# Fitting a nanobody to the helices of a DUF222 protein

How do you cover an oily surface that has charges scattered through it? This site, on a DUF222 domain-containing protein from Actinomadura, mixes leucines and tryptophans with glutamates and an arginine. Burying the first group releases water, while burying the second costs energy unless a polar partner is waiting.

Target sequence: MAQAETQPPDSDPHLADELKNEAADWLVGLALRCDDRGYVERWCLRIGNGLPPGHPLLGLSALCVGHLSRRFGVVSDEARALVEELAARCERDPSDVDGNALSGLEDVHSYAPRRP

Starting nanobody: QVQLVETGGGLVQTGGSLRLSCKASGRILIILIAGWFRQAPGKERDFVAKITLVGRRITYADSVKGRFTISRDNASNMVYLLMNNLKPEDTAVYYCAAAGLAPLPGGGITLDEYWGQGTQVTVSS

Co-folded model of the target and the binder:
Amino acid sequence: MAQAETQPPDSDPHLADELKNEAADWLVGLALRCDDRGYVERWCLRIGNGLPPGHPLLGLSALCVGHLSRRFGVVSDEARALVEELAARCERDPSDVDGNALSGLEDVHSYAPRRP
Amino acid sequence: QVQLVETGGGLVQTGGSLRLSCKASGRILIILIAGWFRQAPGKERDFVAKITLVGRRITYADSVKGRFTISRDNASNMVYLLMNNLKPEDTAVYYCAAAGLAPLPGGGITLDEYWGQGTQVTVSS
């Protein structure tokens, strides 16, 4: 309709870009401040498994699992597997998943190493 | 399916007040940005107000600042627009918009925007 390009007042000219930024702020905020690790992991899994190649939230979801590993010292096997896969995708093609996935992997390995 | 439904429109005299409500029904998982837009006959759709989830940042169009108040209730997925001191120039169809994360039928998710069908507000002199 006539308002498809209506911009946010803070000079962001495109709603899609504002929405990506708001989603990033929301997910990072959960990873840094929400005390329910499982809830935050579920969102990281949904986002990291559910968005198309190239979406900036893919790498961010891995980074956020890294934040959880720093805070809690543990992440689920499913969340670890997500970060490992996203980091591998980044190494194969950085335009698919950005370098935030590598930062997330480093954190997971440092702060939540596997335990038999 | 995500559906937005506006209520609260109607006919009001100059100086009057209305409260518009918007319910995001269905499967929208998180509303990150919610807003109101309006379209008068023969004109383009204009921004009225928006509110974000993170930080509850609120922005108004200059023409409504001081008279309109946007709010949201995240527990009920409701978005509101309280319109005070209404003027004939406020006559328009008012549309609710919500943007955020929603599930896809195949089990994925999307980051997208959704619009209501609109509710008529008419301000008589």

Every structure and binding outcome here comes from computer prediction, with nothing measured. Numbering runs sequentially along each chain, and residues are the nanobody's unless marked as the target's. Each candidate is built on the incumbent, the best design so far, and compared with it.

## I30→V, I33→D and G108→Y

In CDR1, I30 rests on target W26 and W43, and I33 on target E18, L19 and E22. CDR3's G108 grazes target G50. Predicted affinity is much lower. V30 keeps its partners and Y108 meets target G50, but the nanobody shifts and D33 sits beside target E22. Repulsion and lost hydrophobic cover are likely costs.

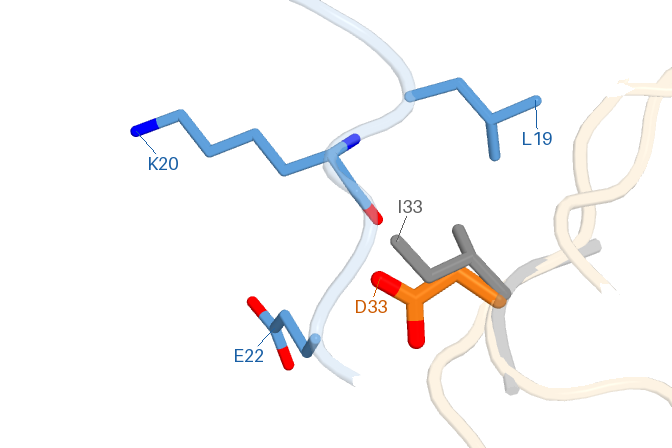
I33→D near target L19, K20 and E22, with the old binder overlaid on the new pose (old side chain gray, new orange, target blue). Throughout, dashed lines are the polar contacts of just the one model drawn; the text counts only contacts that most of the models share.

## L29→I and L32→S

CDR1's L29 leans on target W43 and R46, while L32 nestles among target L19, E22, A23 and W26. This candidate has far lower predicted affinity. No reliable binding arrangement emerges, so there are no new contacts to read. Serine may be too small and polar to replace L32.

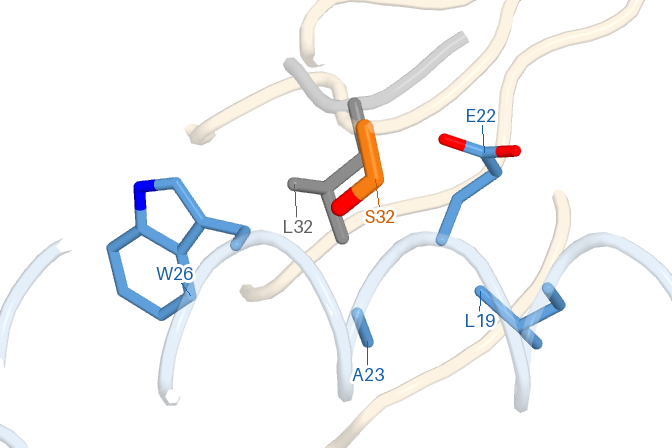
L32→S with target L19, E22, A23 and W26.

## A99→Y, L101→W and L111→P

In CDR3, A99 touches target L19, L101 meets target W26, W43 and I47, and L111 covers target L19, K20 and A23. Predicted affinity falls sharply. Both aromatics reach additional residues, but P111 retains only target L19 and the nanobody moves. Added bulk and proline's rigid backbone may disturb the fit.

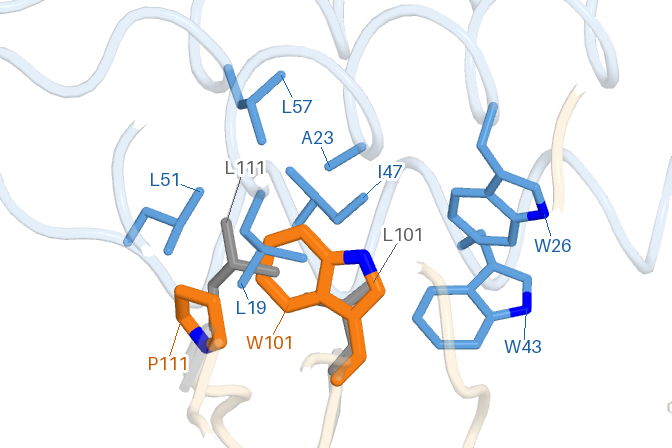
L101→W and L111→P among target L19, A23, W26, W43, I47, L51 and L57.

## G100→A, T110→V and D112→S

These CDR3 positions are peripheral: G100 and D112 skim target L19, and T110 skims target L51. Predicted affinity is lower. The replacements remain just as peripheral, while L111 gains target L57 and I33 loses target L19. The contacts offer no clear explanation.

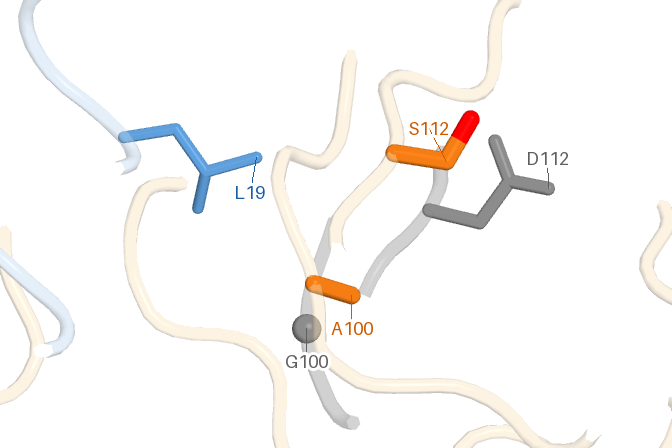
D112→S and G100→A beside target L19.

## P103→E and I109→L

In CDR3, P103 has no lasting contact, and I109 lies against target R46, I47, G50 and L51. Predicted affinity is higher, and both substitutions enter the incumbent. E103 forms a salt bridge with target R46. L109 keeps isoleucine's partners and adds a backbone-to-backbone hydrogen bond with target G50. Either could help, since both add polar pairing while preserving hydrophobic cover.

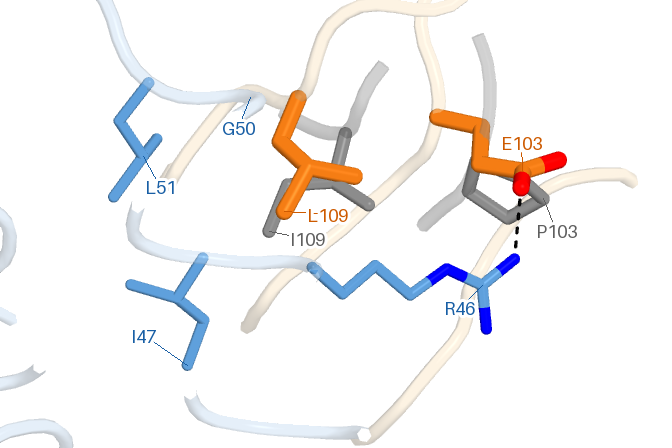
I109→L and P103→E with target R46, I47, G50 and L51.

## I33→N and L53→V

I33 spans target E18, L19 and E22, while CDR2's L53 brushes target W26. The pair gives much lower predicted affinity. V53 settles against target W26, but N33 holds only target E22 and the nanobody repositions. Asparagine is neutral, so lost hydrophobic cover may matter more than charge in both candidates altering position 33.

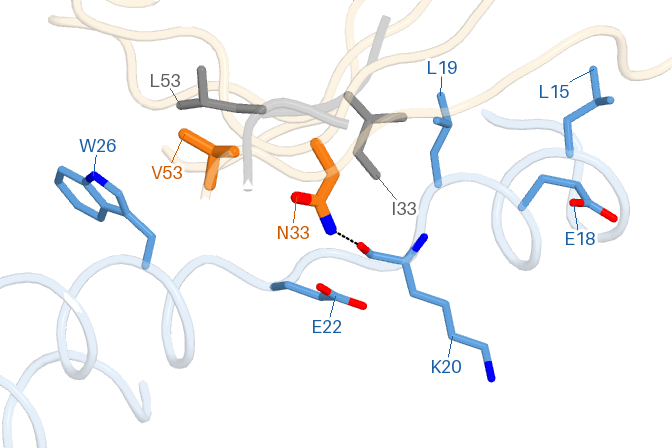
I33→N and L53→V near target L15, E18, L19, K20, E22 and W26.

## L101→G and L111→I

L101 now contacts target W26 and I47, and L111 covers target L19, K20 and A23. Predicted affinity is essentially unchanged, so the incumbent stays. G101 makes no lasting contact, and I111 meets target L19 and L51. The nanobody shifts, losing the E103 bridge and L109 hydrogen bond, while I33 and framework F37 and R45 gain target L15, D12 and S11, respectively. Those gains may offset the losses.

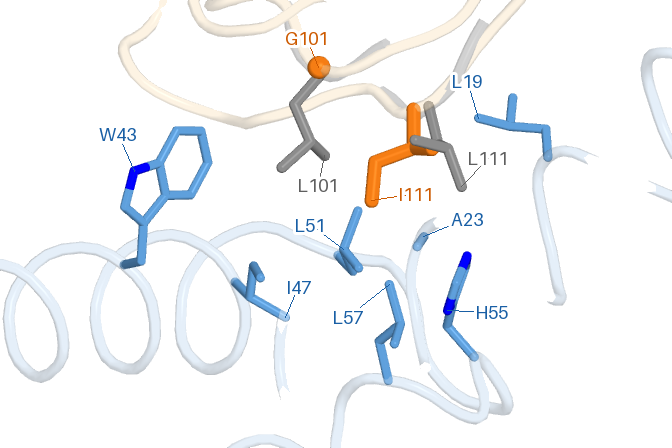
L111→I and L101→G amid target L19, A23, W43, I47, L51, H55 and L57.

## L29→H, K50→N and E103→Y

L29 rests on target W43 and R46. CDR2's K50 forms a salt bridge with target E18, as E103 does with target R46. Predicted affinity drops steeply. In a shifted complex, H29 keeps only target W43, N50 hydrogen-bonds to target E18, and Y103 merely grazes target R46. Giving up both charge pairs is a plausible cause.

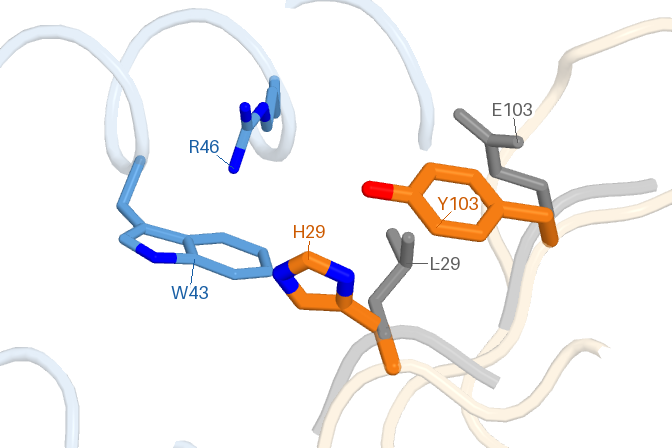
L29→H and E103→Y beside target W43 and R46.

## I30→V, A34→N and T110→V

I30 touches target W26 and W43, CDR1's A34 has no consistent partner, and T110 skims target L51. Predicted affinity comes out higher, and all three substitutions carry forward. Their own contacts are unchanged. Elsewhere, I33 gains target L15, F37 gains target D12 and L15, and L101 leaves target W26. A subtle reseating may be responsible, but V30 and V110 also appeared in losing candidates, and no substitution can be credited alone.

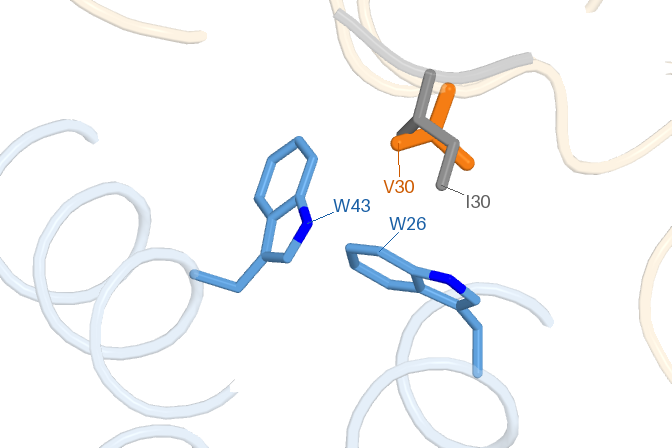
I30→V against target W26 and W43.

## L101→Y, L109→E and E113→Y

L101 meets target W43 and I47, and L109 covers target R46, I47, G50 and L51. CDR3's E113 hydrogen-bonds to target S11 and the backbone of target D12 and A16. Here predicted affinity is far lower. Y101 keeps its partners. E109 bridges to target R46 but abandons the rest, and Y113 lies on target L15 and L19 without those hydrogen bonds. The new charge pair apparently cannot repay these losses.

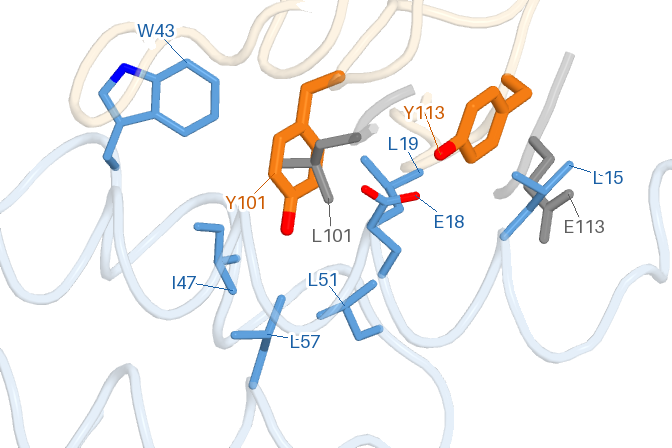
E113→Y and L101→Y with target L15, E18, L19, W43, I47, L51 and L57.

## V30→I and L109→V

V30 sits on target W26 and W43, while L109 spans target R46, I47, G50 and L51. The result is lower predicted affinity. I30 touches the same tryptophans. V109 keeps the backbone hydrogen bond but loses target I47, perhaps because valine is too short. K50 also loses a hydrogen bond to the backbone of target H14.

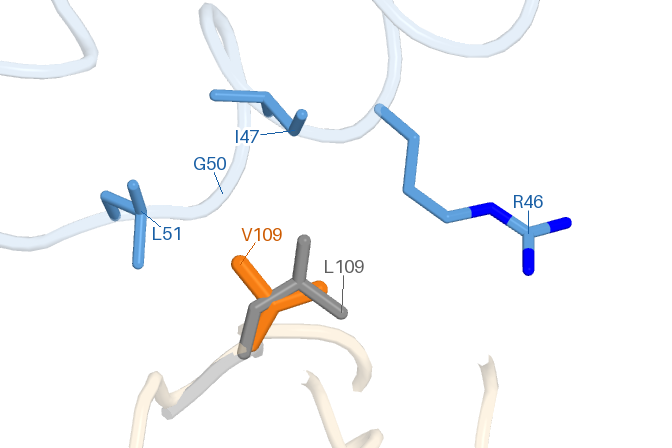
L109→V beside target R46, I47, G50 and L51.

## L32→S and D112→R

L32 fills the space among target L19, E22, A23 and W26, whereas D112 only brushes target L19. Predicted affinity is much lower. R112 stays peripheral, while S32 loses target W26 and scarcely reaches the others. Both serine candidates fare badly, which suggests that position 32 needs hydrophobic bulk.

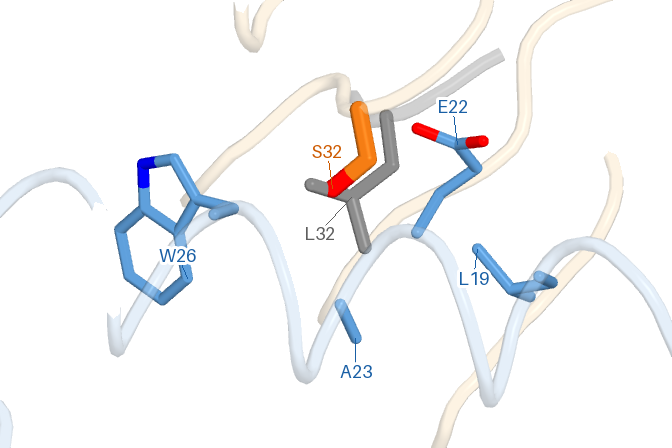
L32→S facing target L19, E22, A23 and W26.

## G100→D, L101→P and L111→F

G100 skims target L19, L101 touches target W43 and I47, and L111 covers target L19, K20 and A23. Together the substitutions give far lower predicted affinity. D100 remains marginal, P101 loses target I47, and F111 trades target K20 for target L51 and L57. Since glycine at 101 was tolerated, lost contact there seems insufficient. Loop strain or a charge near target L19 may contribute.

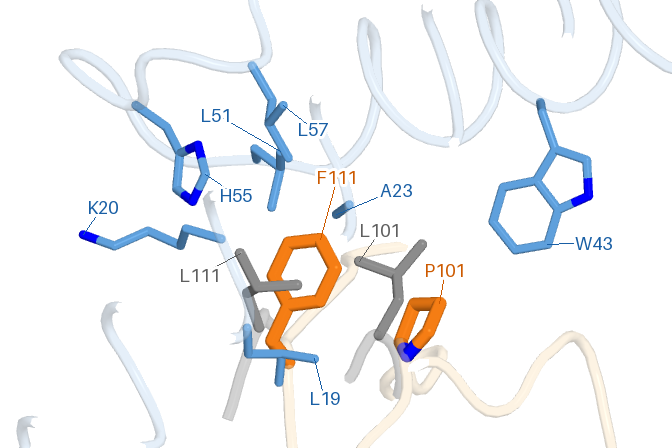
L111→F and L101→P among target L19, K20, A23, W43, L51, H55 and L57.

## K50→H, L53→I and A99→R

K50 pairs with target E18 and the backbone of target H14. L53 grazes target W26, and A99 touches target L19. A large fall in predicted affinity follows. H50 loses both bonds, I53 has no stable partner, and R99 takes over the bridge to target E18. The nanobody moves, and I33 and F37 lose target L15. Like tyrosine earlier, arginine may crowd position 99.

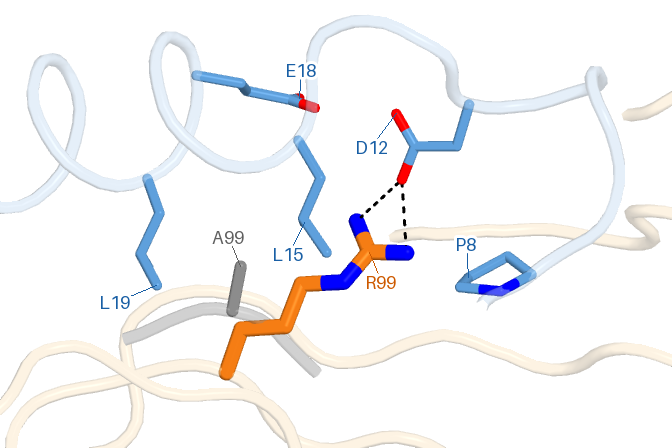
A99→R near target P8, D12, L15, E18 and L19.

## L32→F and E113→Q

L32 sits among target L19, E22, A23 and W26, and E113 hydrogen-bonds to target S11, D12 and A16. Predicted affinity holds about level, and the incumbent remains. F32 keeps all of leucine's partners, while Q113 retains the hydrogen bond to the backbone of target D12. Each probably preserves enough of the original chemistry.

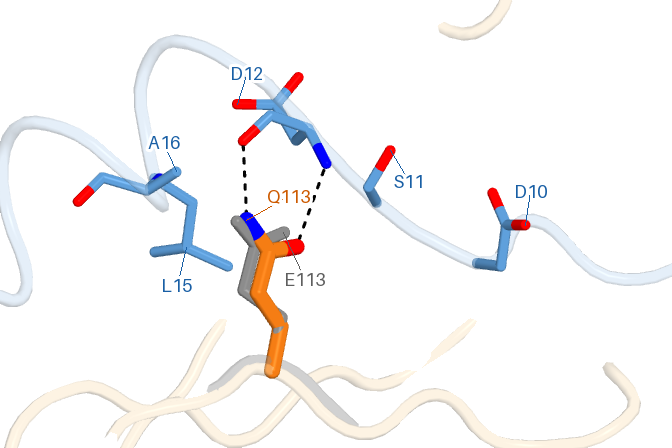
E113→Q with target D10, S11, D12, L15 and A16.

## The resulting design

The best design carries I30→V, A34→N, P103→E, I109→L and T110→V. Its predicted affinity is much higher than the starting nanobody's, and its interface is modelled with confidence.

Final sequence: QVQLVETGGGLVQTGGSLRLSCKASGRILVILINGWFRQAPGKERDFVAKITLVGRRITYADSVKGRFTISRDNASNMVYLLMNNLKPEDTAVYYCAAAGLAELPGGGLVLDEYWGQGTQVTVSS

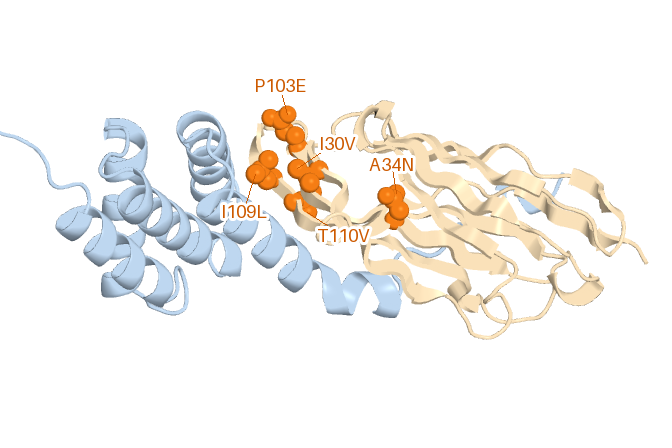
The final complex, with the target pale blue, the nanobody pale orange and side chains that differ from the start as orange spheres.

## What this target wants

The predictions favor hydrophobic cover across the helices: leucine or phenylalanine at 32 against target L19, A23 and W26, isoleucine at 33 over target L15 and L19, and leucine at 109 against target I47 and L51. L29 and V30 cover target W43, while leucine or isoleucine suits 111.

Around that core, they favor matched polar partners: K50 for target E18, E103 for target R46, and glutamate or glutamine at 113 for the target's S11–D12 loop. R57's bridge to target E22 and the framework contacts from F37, R45, F47 and W115 complete the interface, though none was varied.

The predictions argue against small polar residues at 32 or 33, charge at 109, bulk at 99, and aromatics or proline at 101 and 111. Because substitutions always came in groups, these preferences remain inferences.